# Designing a minibinder for YbeY, one variant at a time

The target was the endoribonuclease YbeY from unclassified Acidobacteriota.

Target sequence: MSESQKTIVSEIISREGLTGLPDSDSWTAFLQDISVGLELPGSEKCCVEILFTDNEEIHKLNRDYRNKDQVTDVLSFTDGDILPETDEIFLGSVVISVERAEEQAVEIGHTLEEELKFLVLHGLLHLLGYDHEADNGEMAAVQREIKEALPVHFQGVE

Starting binder: EKILVLLMRYRNIVPLAINVDGKVYKIYFVIKPNEDKDNPEYPGDYKVTIYFKDPDGNLEEVAIIYLDEDELEDLLDFLEFIEDYFRR

Here is the predicted structure of the unmutated complex.
């Protein structure tokens, strides 16, 4: 029996002036691929907002919602409710600084696209209830398993 | 007292989360084409159904409004203004 009926569907929002982002079809394919390795909630469809922004906006969000007066690479804002007039569970929002991701991609030595995919996966795991600060390595194990299963997304091939 | 407002978007649904000292209220704007636009009592291009969810999880439809495109843009701009106002 195939049980691949559950997927994550996204709304991608990008602030003006950002370049080098994967297109909508790329995110659709990525989310389909990683959904295989994720324990998605209930029998409902899952959906998410993914917001690509800059250091200024994510700094304000981190300060206002996390009491940290500093830039960060990713923030997650969990919702968890079924959207009205739908059967879809809205997981919430993953907010990513593309500027910070560009810096990290250079430091690590892989592409911006690979870094953004990693940050989206990381943010999604937080929306699903993982917390690497308080767990026994469960989040890191899931991240590693998905990365190893999906080299097309997480290892640049040149 | 700290009030934090977060505006999100998924397809034709605009969730607005309002956090008042840790209690979360949600307003959802569900935006659909107006399928009754030939009826003069329902003018406009869009039907917007508004839902409210209190911190205990009770969800209630609280209004239906009919907007043309300019009025819908004004509504969305106002929601962005509210989000920004509470971030000052």
């Amino acid at each position: 029996m195939s049980e691949s009926q559950k997927t994550i569907v996204s709304e991608i929002i990008s602030r003006e002036g950002l370049t080098g982002l994967p297109d909508s079809d790329s995110w659709t394919a990525f989310l389909q691929d990683i959904s295989v390795g994720l324990e998605l909630p209930g029998s409902e469809k899952c959906c998410v907002e993914i917001l690509f922004t800059d250091n200024e906006e994510i700094h304000k969000l981190n300060r206002d919602y996390r009491n940290k007066d500093q830039v960060t690479d990713v923030l997650s804002f969990t919702d968890g409710d079924i959207l009205p007039e739908t059967d879809e569970i809205f997981l919430g929002s993953v907010v990513i600084s593309v500027e910070r991701a560009e810096e990290q991609a250079v430091e690590i030595g892989h592409t911006l696209e690979e870094e953004l995919k990693f940050l989206v996966l990381h943010g999604l795991l937080h929306l699903l209830g993982y917390d690497h600060e308080a767990d026994n390595g469960e989040m890191a194990a899931v991240q590693r398993e998905i990365k190893e299963a999906l080299p097309v997304h997480f290892q640049g091939v040149e | 007292e700290k009030i934090l407002v977060l505006l999100m978007r998924y397809r034709n649904i605009v969730p607005l989360a309002i956090n008042v000292d840790g209690k979360v209220y949600k307003i959802y704007f569900v935006i659909k084409p107006n399928e009754d636009k030939d009826n003069p009592e329902y003018p406009g291009d869009y039907k917007v159904t508004i839902y409210f969810k209190d911190p205990d999880g009770n969800l209630e439809e609280v209004a239906i409004i009919y907007l043309d495109e300019d009025e819908l843009e004004d509504l969305l701009d106002f929601l962005e203004f509210i989000e920004d106002y509470f971030r000052r």

All structures and binding effects described here were predicted by a model, not measured in an experiment.

## 1. K53→R

Binder K53, on the fourth strand, lay against target D81 and formed a salt bridge with it. Changing it to arginine was predicted to improve binding, and this variant became the parent sequence. R53 held on to D81 and added a hydrogen bond to the backbone of target I82, probably because its broad guanidinium group can serve several acceptors at once.

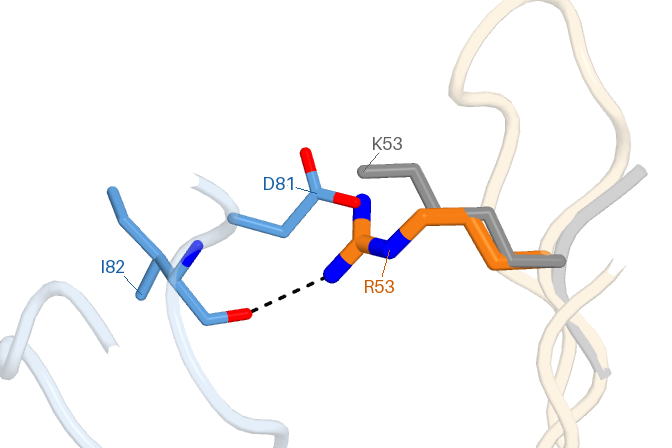
K53→R, with the old side chain in gray, the new one in orange, and target D81 and I82 in blue. Only one of the repeated predictions is pictured each time, with dashes for its possible hydrogen bonds; the description keeps to bonds found in a majority of the models.

## 2. Y28→L and R53→E

Binder Y28, on the third strand, rested on target L83 and P84, next to where R53 held the same loop. The double mutation was predicted to impair binding severely and was dropped. The binder could not be placed reliably, so its new contacts are unknown. Glutamate may have repelled target D81, and leucine may have covered the loop less well.

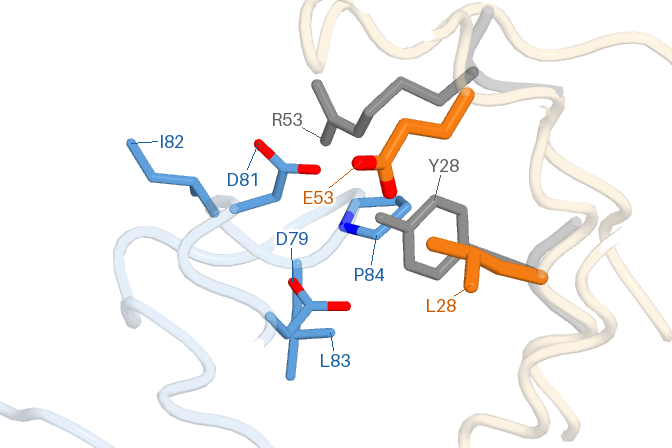
Y28→L and R53→E laid onto the parent's pose, near target D81, I82, L83 and P84.

## 3. K26→H and R88→I

On the binder's third strand, K26 made salt bridges to target D79 and D81, while the terminal R88 grazed target R63 and D64. This variant underperformed in silico and was set aside. H26 and binder Y28 hydrogen-bonded to D79, and I88 only brushed D64. A shorter, mostly uncharged histidine likely suits the acidic pair poorly, though its effect was not isolated.

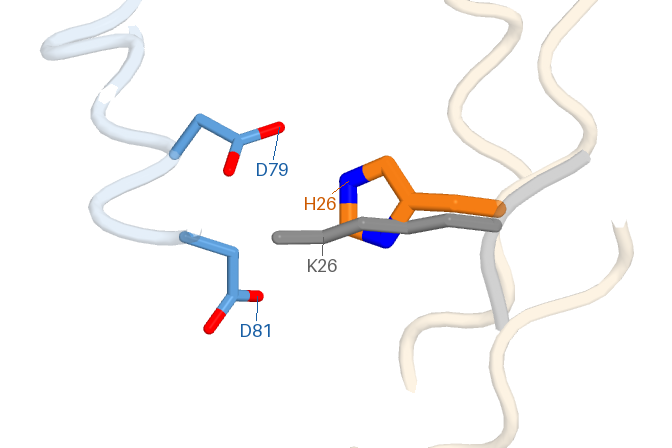
K26→H beside target D79 and D81.

## 4. K2→W and R11→K

Both sites lie in binder loops. K2 skimmed target D64, while R11 made a backbone hydrogen bond to target E11 and a salt bridge to target E88. The pair was predicted to be neutral, so the parent sequence stayed. W2 found no lasting partner, and K11 kept only the backbone bond, hinting that the salt bridge mattered little.

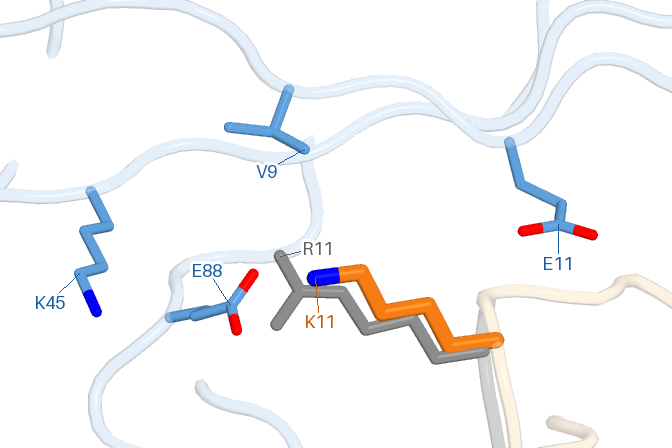
R11→K with target V9, E11, K45 and E88.

## 5. M8→E and L59→R

Binder M8, on the first strand, nestled against target F90 and S93, and L59, on the fifth, touched target P84. Together the mutations were expected to hurt badly, and neither was kept. E8 hydrogen-bonded to S93 but sat near the like charges of target E49 and D79. R59 bonded to the backbone of target I82, while binder R53 lost its own bond there. Repulsion, competition for I82, or both could be responsible.

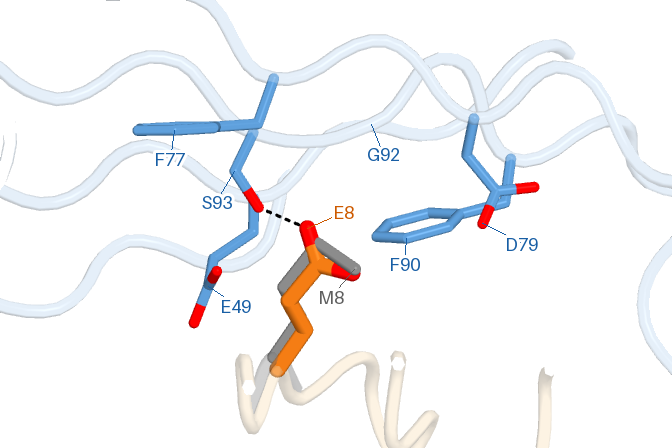
M8→E among target E49, D79, F90 and S93.

## 6. Y10→N and P15→N

Binder Y10, on the first strand, spread across target V9, S10, E11, C47, L83 and F90 and hydrogen-bonded to E88. Binder P15, on the second, also touched F90. Predicted binding hardly changed, and the parent sequence was retained. N10 still reached C47, L83 and F90, while N15 hydrogen-bonded to target D79, perhaps offsetting the loss of the aromatic ring.

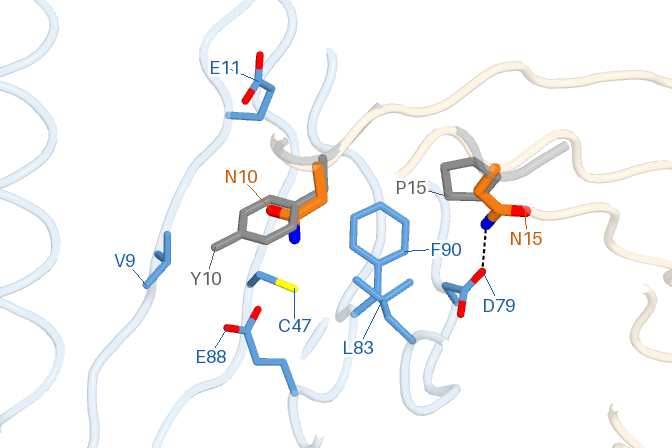
Y10→N and P15→N with target residues including C47, D79, L83 and F90.

## 7. I13→S and R88→Y

On the binder's second strand, I13 leaned on target L83, while R88 made only glancing contact with target R63 and D64. The variant was predicted to weaken binding greatly and was discarded. S13 scarcely reached L83, and Y88 had no stable contact. The binder also shifted, pulling its L4, V5 and L6 away from target Y65 and F77. Losing a hydrophobic support is a plausible cause, although the tyrosine may have contributed.

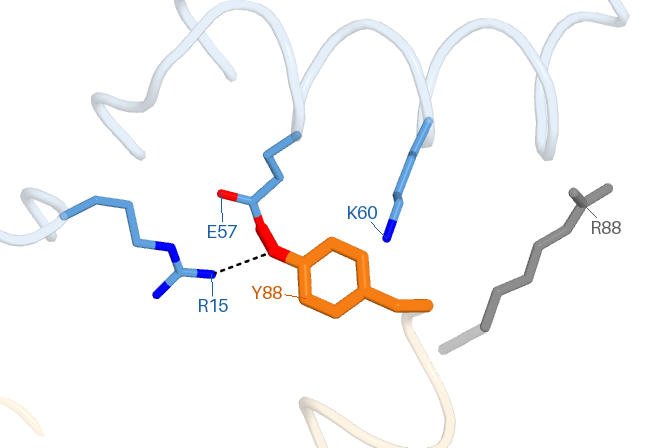
R88→Y, with the old binder laid onto the new pose, near target R15, E57 and K60.

## 8. L6→P and R9→F

In the binder's first strand, L6 touched target F77, while R9 touched target I13 and made a backbone hydrogen bond to target E49. These mutations were predicted to be deleterious and were not adopted. P6 contacted target L61, Y65 and F77, and F9 kept the backbone bond. However, binder L4 left Y65 and binder R11 lost its bond to target E11. Proline, with its constrained backbone and missing amide hydrogen, may have distorted the strand.

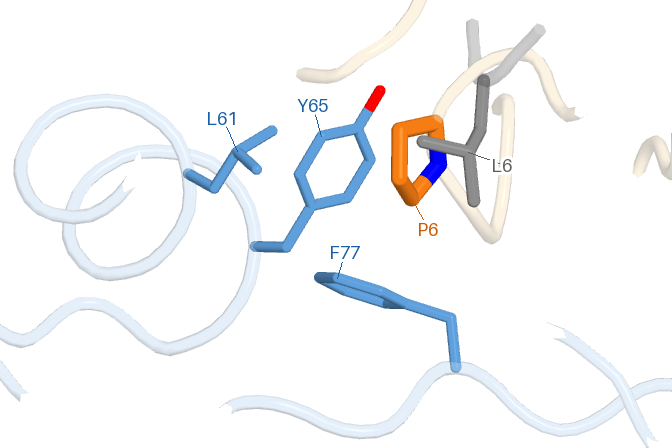
L6→P against target L61, Y65 and F77.

## 9. V62→I

Binder V62, on the fifth strand, had no persistent contact with the target. Isoleucine was expected to make little difference and was not carried forward. It also stayed clear of YbeY, presumably leaving its extra carbon nothing to add.

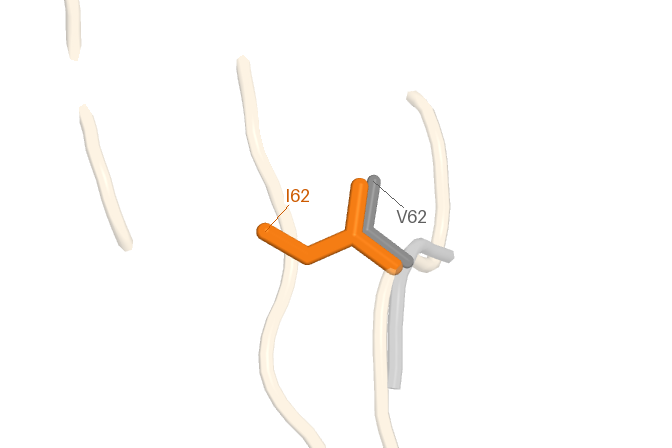
V62→I, with no target residue close enough to draw.

## 10. R88→Q

Binder R88, at the fringe of target R63 and D64, was next changed alone. The result was a tie in silico, leaving the parent sequence in place. Q88 made no lasting contact, which suggests that this arginine was dispensable and points toward K26→H and I13→S as the likelier problems in variants 3 and 7.

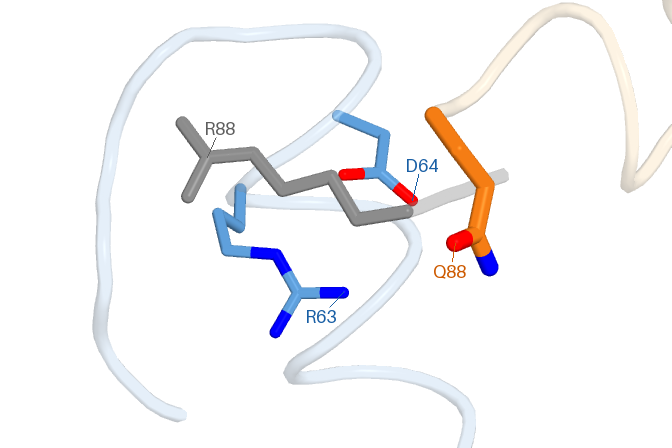
R88→Q near target R63 and D64.

## 11. E73→K

Binder E73 sat on the helix without engaging the target. Reversing its charge was predicted to be neutral, and the mutation was left behind. K73 found no partner either, probably being too distant to benefit from the target's acidic residues.

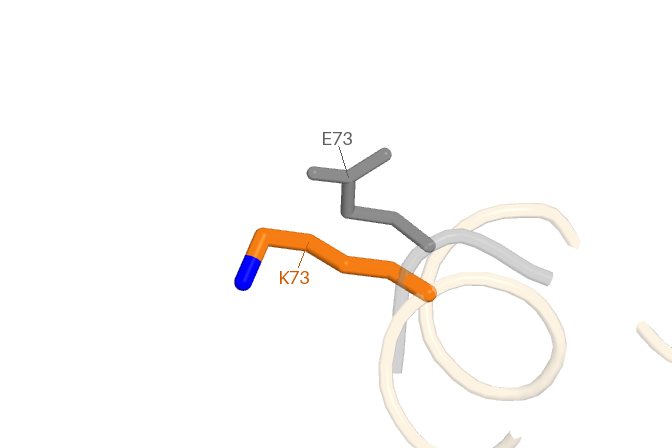
E73→K, with no target residue within drawing range.

## 12. P15→I and Y42→K

Binder P15 lay against target F90, whereas Y42 occupied a binder loop off the interface. This variant outperformed the parent sequence in silico and replaced it. I15 touched target L83 as well as F90, and binder R87 settled against target L61, while K42 made no stable contact. A larger, strand-friendly hydrophobic residue at position 15 is the likelier explanation, but the mutations were not tested separately.

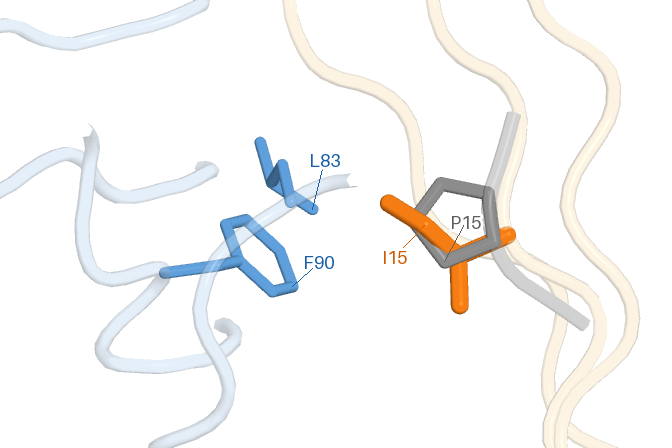
P15→I beside target L83 and F90.

## 13. R11→Q

Binder R11 still held target E11 by a backbone hydrogen bond and target E88 by a salt bridge. Glutamine left predicted binding about the same and was not retained. Like lysine earlier, it kept the bond and lost the bridge, suggesting that the backbone matters more than the charge here.

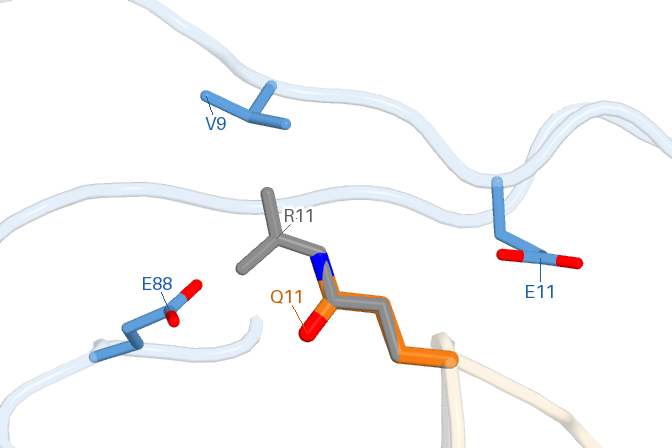
R11→Q with target V9, E11 and E88.

## 14. L6→E and R53→S

Binder L6 rested on target F77 and made a backbone hydrogen bond to target Y65, while R53 gripped target D81 and I82. Replacing both was predicted to weaken binding sharply, so the parent sequence stood. E6 lay against the rings of Y65 and F77, an unfavorable setting for a negative charge, and S53 no longer held the target. Either change could account for the decline.

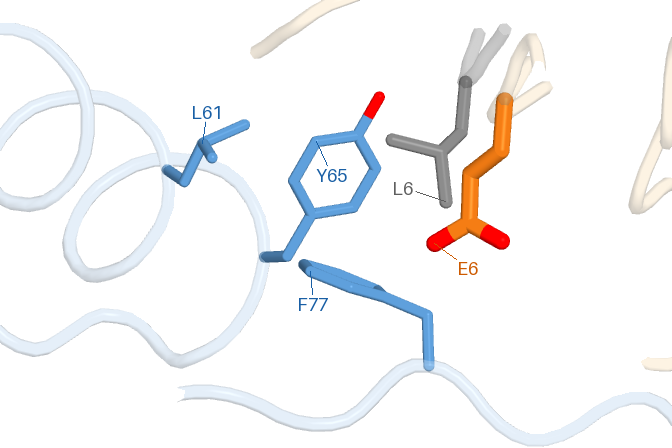
L6→E next to target L61, Y65 and F77.

## 15. I13→E

This time binder I13, which contacted target L83, was mutated alone. Glutamate was expected to hurt and was rejected. E13 still touched L83, but binder I15 and Y28 no longer did. As with serine, a polar side chain seems a poor fit for this hydrophobic cluster.

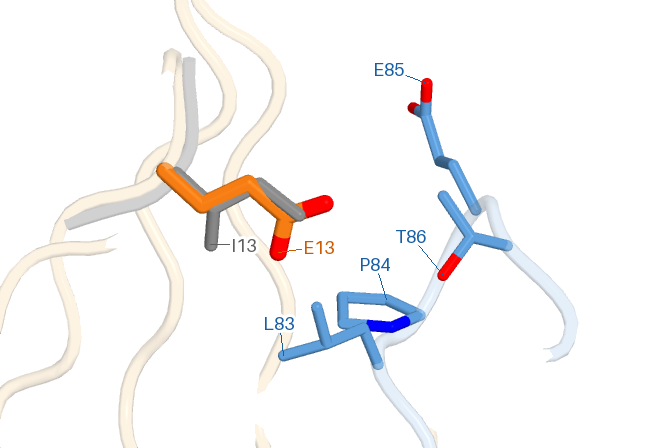
I13→E alongside target L83, P84, E85 and T86.

## 16. R9→H

Binder R9 was linked to target E49 by a backbone hydrogen bond. Histidine was predicted to be neutral and was not taken up. H9 preserved that link, added a side-chain hydrogen bond to E49 and touched target I13, while binder Y10 lost contact with target E11. These changes may simply have cancelled out.

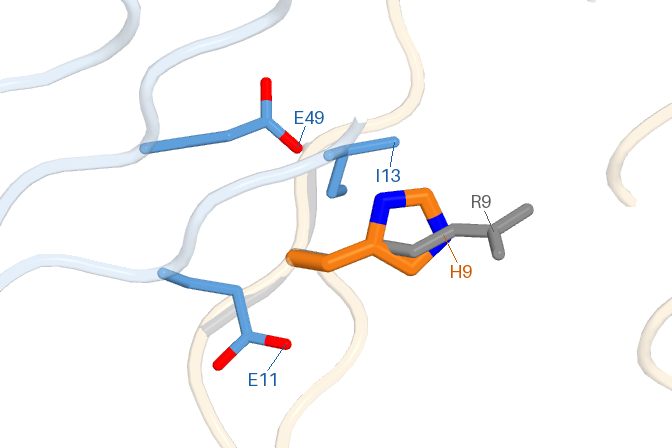
R9→H with target E11, I13 and E49.

## The best design

The best design carried K53→R, P15→I and Y42→K. It far outperformed the starting binder in silico, and its interface was modelled with confidence.

Final sequence: EKILVLLMRYRNIVILAINVDGKVYKIYFVIKPNEDKDNPEKPGDYKVTIYFRDPDGNLEEVAIIYLDEDELEDLLDFLEFIEDYFRR

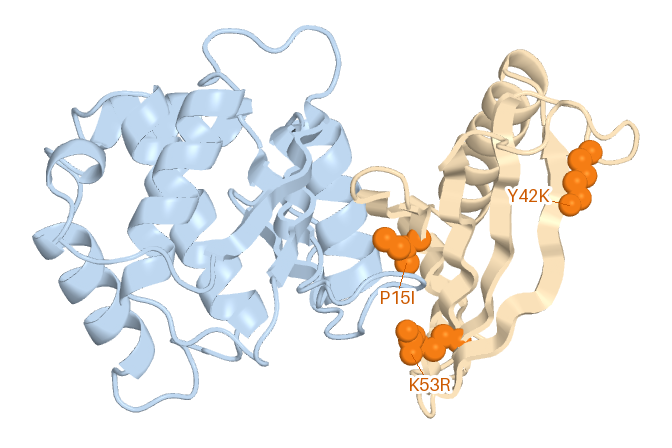
The final complex, with the target in pale blue, the binder in pale orange and the mutated side chains as orange spheres.

## What YbeY wants from a binder

The predictions favor a first strand that makes backbone hydrogen bonds to target Y65, E49 and E11. Around it, they favor hydrophobic side chains: binder L6 on target F77, M8 on target F90, I13 on target L83, and I15 spanning L83 and F90. Target D79 and D81 appear best met by long, positive side chains, with lysine at binder position 26 and arginine at 53.

Binder positions 9, 11, 62, 73 and 88 tolerated the single substitutions tried, and even Y10 could be replaced when P15 changed with it. The clearest thing to avoid is an acidic residue at binder position 13. Paired mutations also argue, less directly, against acids at 6, 8 and 53, serine at 13 or 53, proline at 6, and giving up the positive charge at 26.